The target is an acyltransferase from Pseudomonadota.

Target sequence: MGVDLDWASRVSPQAQIAGVRSIGAALIGRQVSIGAGTYLGSGIIQCARIGKYCSIGPSVILGPTEHRLDHWTTSPYEARDAGEEIGSTDKPAVPSVIGDGVWIGARAVILQGVQIGDRAVIAAGAVVNRDVPANETWGGVPARFIKRNRIAKCKS

Starting binder: MSAKVKVYEDEKGKPLSEEDKERVVEVLERILGKKNAEMDVHIQNVEKDRWDIVAVEGRPSENANVIAVLKVRREDGKLKPDSLSIIYIPLN

In silico complex, binder last:
């Protein structure tokens, strides 16, 4: 069984998505890996490492690019013409790291560099700019702790 | 001048002065290209001299929403912008 892709998806050939259960309408960048069994509803995934068996809702934004505001130019073409490397006007990419069995609600945003622990739950519409420990539910803008999740005894 | 801007600040951590909060709003309005933008601005002190700003330009409909994440730091007594992410949430 291969990956079920919606016809509207745009997936970078450099993305590592082998074994993913399905991907809805999504833009998936070159610095993305998604673990086996994970379902992705839709969204824009720019820079993220996503674990196994996650349930990711529609219209999410994971790992959006962060632009420098302390650089002499914000223009990538001006920087390139001055001899700088591609991407010099952005902060170095630091992937969002999402563990295994994570549930991410619709329209959630997870910033680059944020670590989401195993079996965490991110409520719909949350903007996550801080690490979320394993087995916790966070929500809101910016996301805050809501509750500790119940752990199934037969798997612990 | 007067914007429908609501500023929320964590009770923990070092607060920004009212003057600094107004400067943050001015930067956000310039970034968004709008004066008097309607937005919620959440300020979080994340380290001694660093703050993360999460601003949401609100619309009640499902038109485009914009989220700006601005990171600032204080250097030599002066608040300076460090980085920005602008996230446009499309209608789908």

However plausible they look, the structures and binding effects described here are predictions, with no measurement behind them.

What does Q44K+L84I do to the starting binder? Predicted binding is essentially unchanged, and the start remains the working design. On binder strand 2, Q44 hydrogen-bonds to target N129 and rests against R130 and P142. Lysine bonds to the N129 backbone but gives up that packing and puts a positive charge near R130. On strand 5, I84 keeps leucine's backbone hydrogen bond to target H67 and its contact with L69, suggesting that either hydrophobic side chain fits.

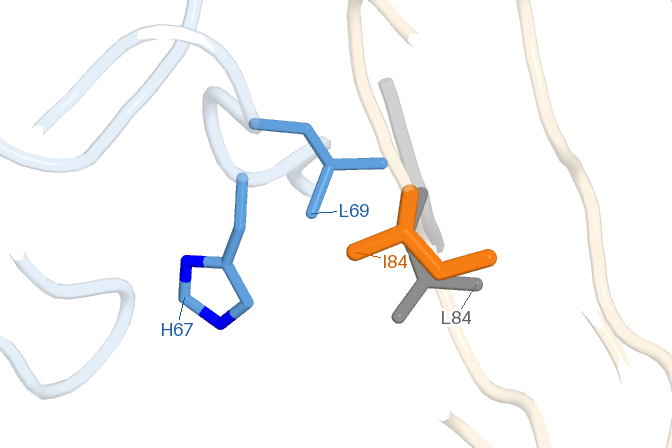
L84I beside target H67 and L69, with the old side chain in gray, the new one in orange and target residues in blue. The close-ups each come from a single predicted structure, whose polar contacts are dashed; some don't hold up in repeat predictions, and the text doesn't count them.

How does K71L+I87L, on binder strands 4 and 5, fare? It ranks far worse. In the working design, K71 forms a salt bridge with target E66, and I87 lies against target I61 and V109. Leucine cannot make that bridge, and its branching may suit the hydrophobic patch less well. The variant has no reliable bound structure, so neither explanation can be checked.

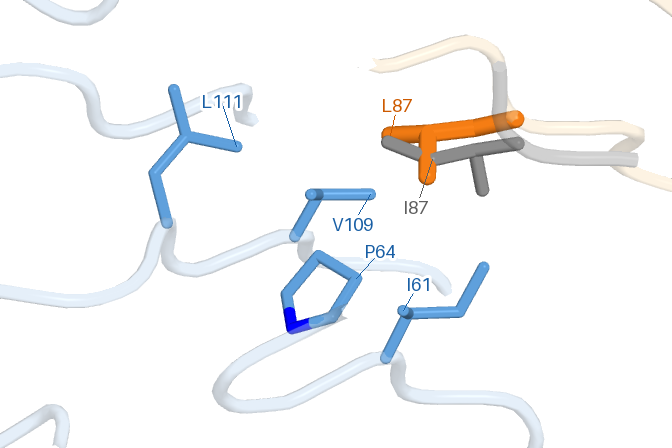
I87L with target I61, P64, V109 and L111.

What about R73S+S85D, on the same strands? Predicted binding is much weaker, and the binder's placement becomes uncertain. Beforehand, R73 only grazes target D70, while S85 hydrogen-bonds to the backbone of target T65. Aspartate would bring a negative charge near target E66, a plausible penalty, although its effect cannot be separated from the loss of arginine.

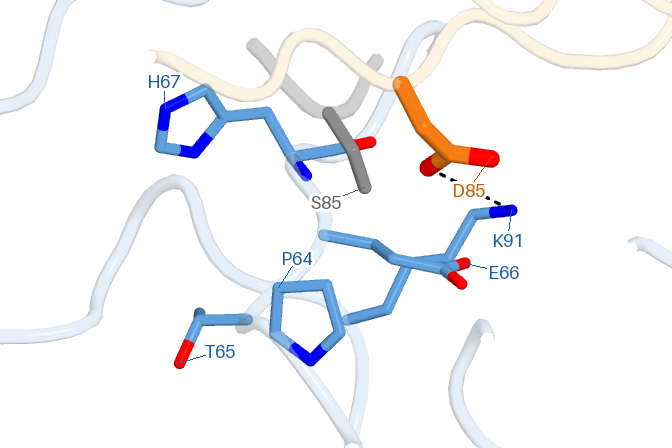
S85D with target P64, T65, E66, H67 and K91.

What happens with S85T alone? This variant ranks far better and becomes the working design. Serine's hydrogen bond to the target T65 backbone gives way to packing against P64, and binder R73 gains a salt bridge to target D70. Threonine's extra methyl group probably suits the nonpolar proline ring, and its beta-branching may also steady strand 5.

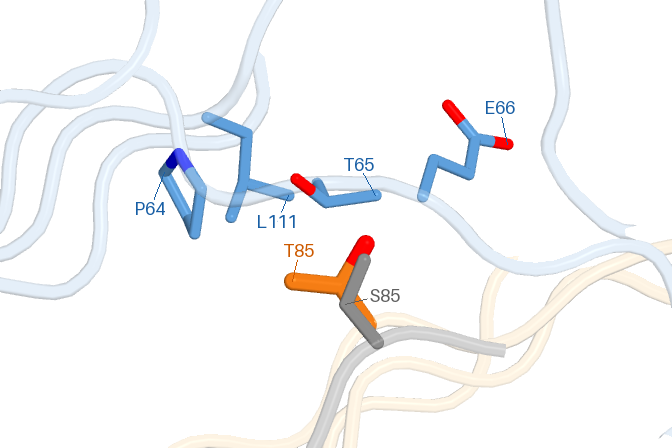
S85T with target P64, T65, E66 and L111.

Does H42N, on binder strand 2, make a difference? It ranks about the same and is not kept. Histidine hydrogen-bonds to the backbone of target V141 and leans on P142, whereas asparagine retains only the P142 contact. That hydrogen bond seems to contribute little.

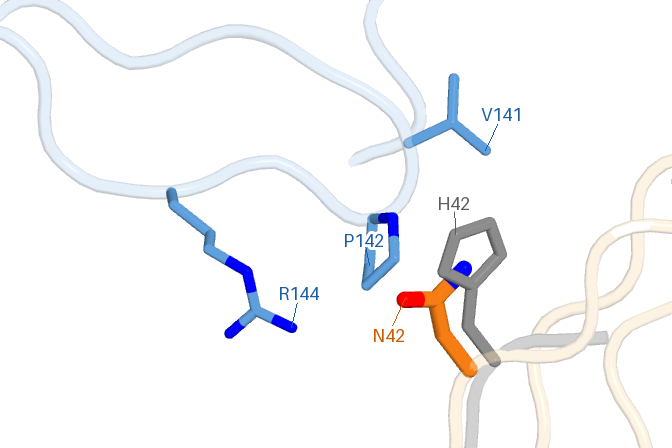
H42N near target V141, P142 and R144.

What follows from L70F+R73L on strand 4? Predicted binding is far weaker. Phenylalanine settles against target L69, which binder L70 scarcely reaches. Leucine at 73, however, loses the salt bridge to target D70 and finds no lasting contact in its place. The lost charge or the bulk of the ring could be responsible, and the added packing evidently does not compensate.

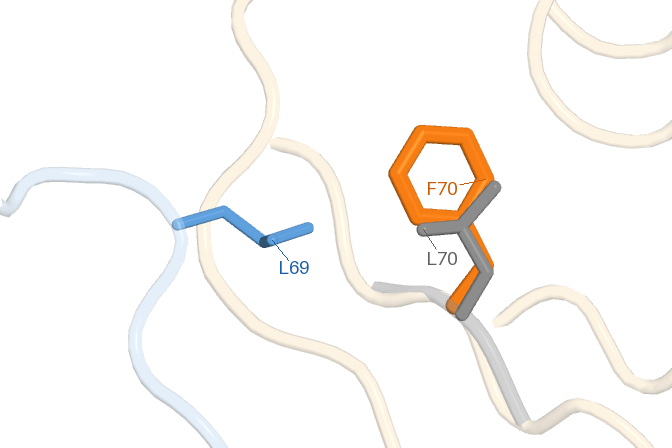
L70F beside target L69.

How does the binder respond to Q44N+D52E? It ranks much worse. The longer E52, on strand 3, hydrogen-bonds to target N129, which D52 only brushes. The shorter N44 loses glutamine's bond to N129 and its packing on target R130 and P142. Elsewhere, contacts with target W72 appear, while salt bridges to target R144 and D70 disappear. Reach at position 44 may matter, though neither mutation is tested alone.

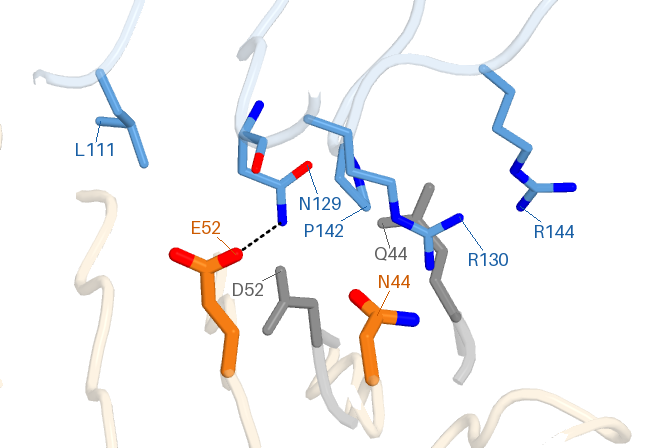
Q44N+D52E with target L111, N129, R130, P142 and R144.

What is the effect of L84Q+T85P on strand 5? Predicted binding is far weaker, and no dependable bound arrangement emerges. In the working design, L84 pairs its backbone with target H67 and touches L69, while T85 sits against target P64. Glutamine makes a hydrophobic position polar, and proline removes a backbone NH and tends to distort strands, so either could upset this pairing.

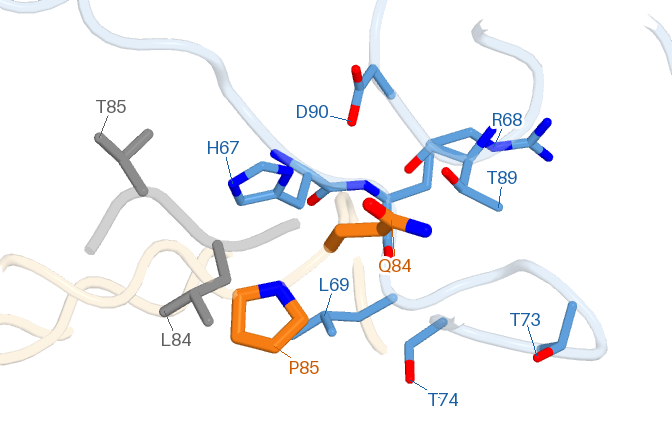
L84Q+T85P, overlaid on the earlier design's pose, with nearby target residues including H67, R68 and L69.

And L84N by itself? It also ranks far worse, with no clear placement on the target. Here a single mutation is responsible. Asparagine could in principle keep the backbone bond to target H67, so the likely problem is its short polar side chain, a poor partner for target L69 and a poorer strand former than leucine.

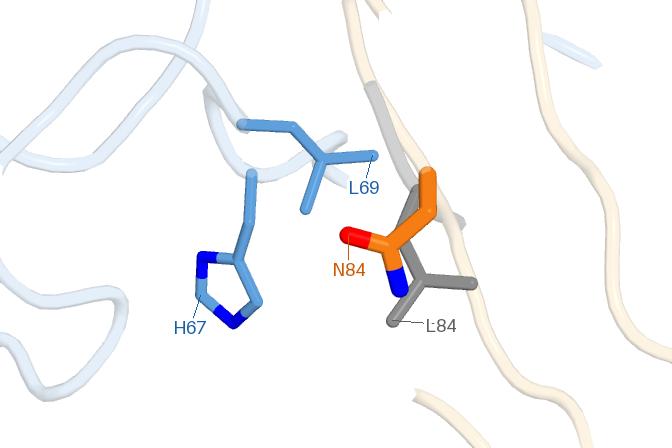
L84N beside target H67 and L69.

Where does V54L+I67V, on strands 3 and 4, rank? It comes out far worse than the working design. L54 keeps valine's contact with target P142 and adds V127, and V67 still touches target V127 as isoleucine does. Binder Q44 slips off target P142, and binder R73 loses its bridge to target D70, but these modest changes do not readily explain so large a drop.

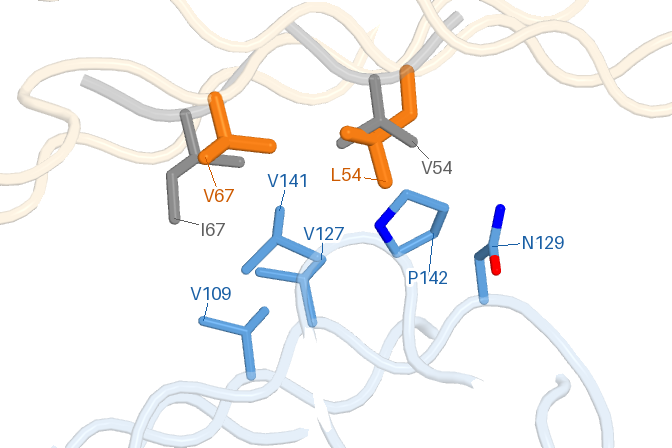
V54L+I67V with target V109, V127, N129, V141 and P142.

What comes of S83R+L84A? Predicted binding is weaker. R83 replaces serine's hydrogen bond to target E66 with a salt bridge, but also sits near the positive target K91, and binder K71 no longer packs against E66. A84 preserves the backbone bond to target H67 and still meets L69, with less nonpolar surface to offer. Crowded charges and the smaller side chain are both reasonable suspects.

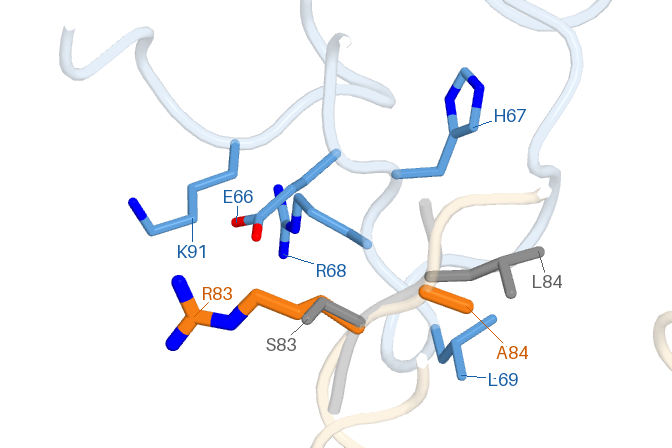
S83R+L84A with target E66, H67, R68, L69 and K91.

How does D52Q+K71R compare with the working design? It ranks worse. Q52 gains a hydrogen bond to target N129, and R71 keeps lysine's salt bridge and packing with target E66, so the mutated residues show no obvious fault. The cost may be indirect: binder D82 now lies near the likewise negative E66, and the bridge from binder R73 to target D70 is gone.

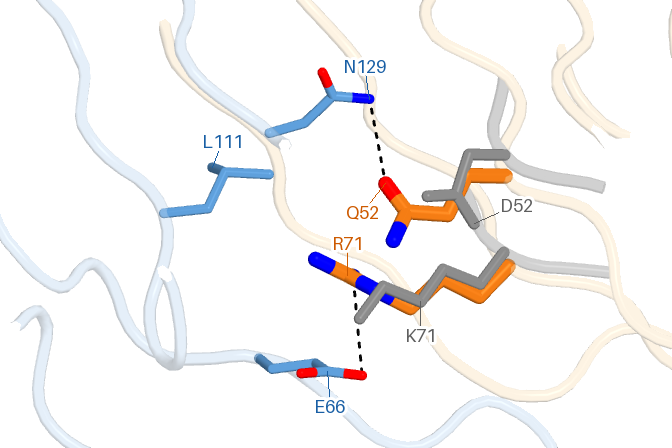
D52Q+K71R with target E66, L111 and N129.

What does D10E+V54I do? Predicted binding is stronger, and both mutations join S85T in the working design. I54 extends valine's contact with target P142 to V127 and N129. In a binder loop, E10 keeps the salt bridge to target R130 but drops the one to R144. Binder helix 1 also gains contacts with target W72 and T74. Isoleucine probably helps by adding bulk while staying beta-branched, though its effect is not isolated. Binder I67 leaves target V127 and the R73 bridge to target D70 is lost, so neither contact appears essential.

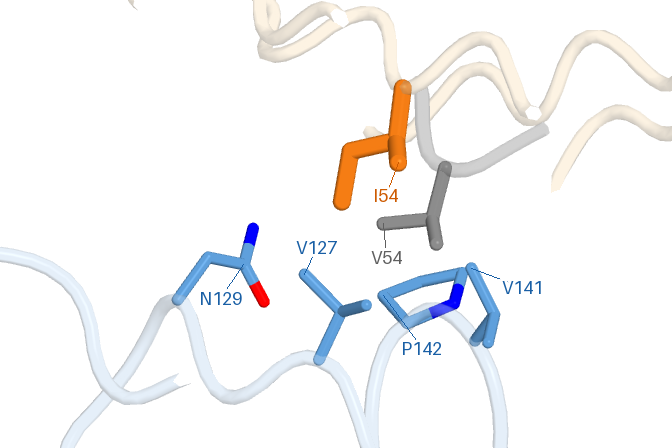
V54I with target V127, N129, V141 and P142.

What results from Q44Y? The variant ranks worse. Tyrosine stays against target P142 and both packs against and hydrogen-bonds to R130, but gives up glutamine's bond to N129. Lysine keeps a bond to N129 in a variant that holds its rank, while asparagine loses it in one that falls, which suggests that reaching N129 from this position is useful.

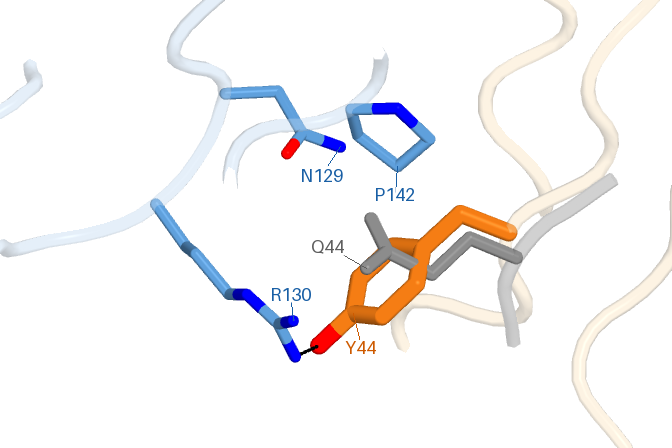
Q44Y with target N129, R130 and P142.

Does V5I, on binder strand 1, affect the prediction? Yes, predicted binding is weaker. Neither valine nor isoleucine makes a persistent contact with the target, so the interface offers no explanation. The larger side chain might disturb the binder's own packing.

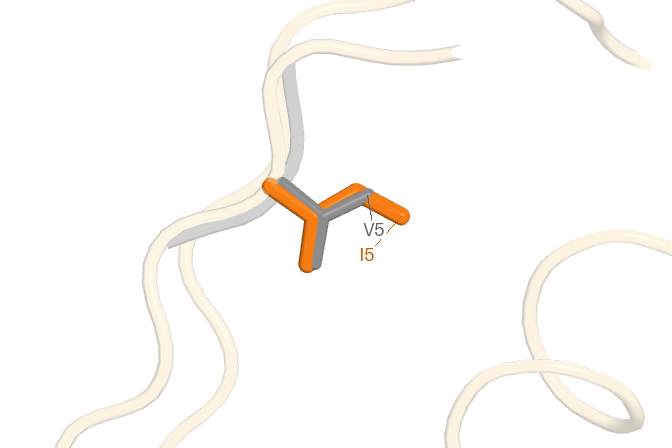
V5I, with no target residue close enough to be drawn.

How does H42N+I87V turn out? It ranks better, and both mutations are kept. N42 loses histidine's hydrogen bond to the target V141 backbone but stays against V141 and P142. V87 keeps target I61 and P64 while letting go of V109. Around them, binder I89 reaches target I61, binder I67 regains target V127, and binder I54 trades target N129 for V141. The smaller valine may let the sheet settle more closely. H42N alone makes little difference, which points toward I87V, but that comparison comes from an earlier working design.

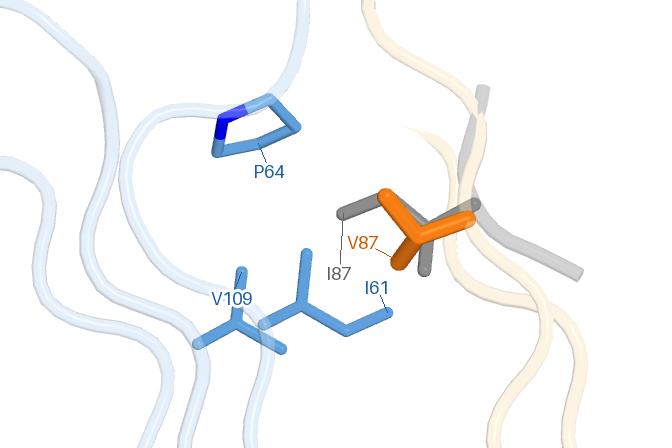
I87V with target I61, P64 and V109.

The best design overall carries D10E+H42N+V54I+S85T+I87V. It ranks far better than the start, and its interface is predicted with confidence.

Final binder: MSAKVKVYEEEKGKPLSEEDKERVVEVLERILGKKNAEMDVNIQNVEKDRWDIIAVEGRPSENANVIAVLKVRREDGKLKPDSLTIVYIPLN

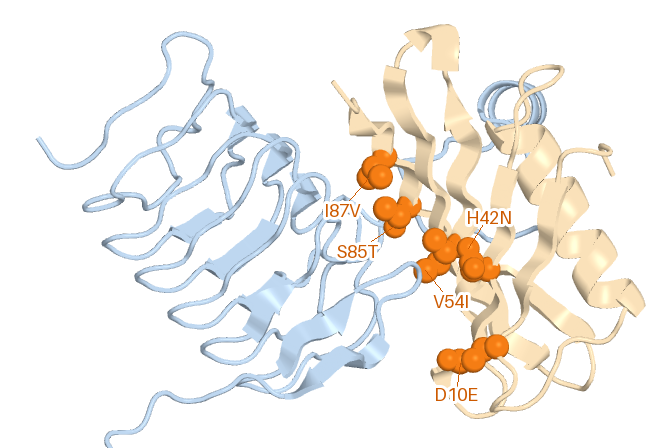
The whole final complex, with the target in pale blue, the binder in pale orange and the side chains that differ from the start as orange spheres.

Against this target, the predictions favor a binder whose strand 5 pairs with a target loop, through backbone bonds from D82 to target L69 and from L84 to target H67. Position 84 suits a sizeable hydrophobic residue such as leucine or isoleucine. Threonine at 85, against target P64, gives the clearest single gain. Beta-branched V87 and I89 continue the nonpolar surface over target I61.

Across the sheet, the favored design places I54 against target V127, V141 and P142, with binder I67 on V127 and binder V69 on target L111. Binder helix 1, V72, L79 and P81 gather around target W72. Polar contacts complete the interface: binder Q44 and D52 reach target N129, binder K71 and S83 engage target E66, and binder D82 pairs with target K91. Position 42 accepts histidine or asparagine.

The predictions argue most directly against asparagine at binder position 84, tyrosine at 44 and isoleucine at 5. Paired mutations also cast doubt on aspartate or proline at 85, leucine at 54 or 87, and replacing K71 or R73. An added contact is not enough to go on, since several variants gain a hydrogen bond, a salt bridge or extra packing and still rank worse.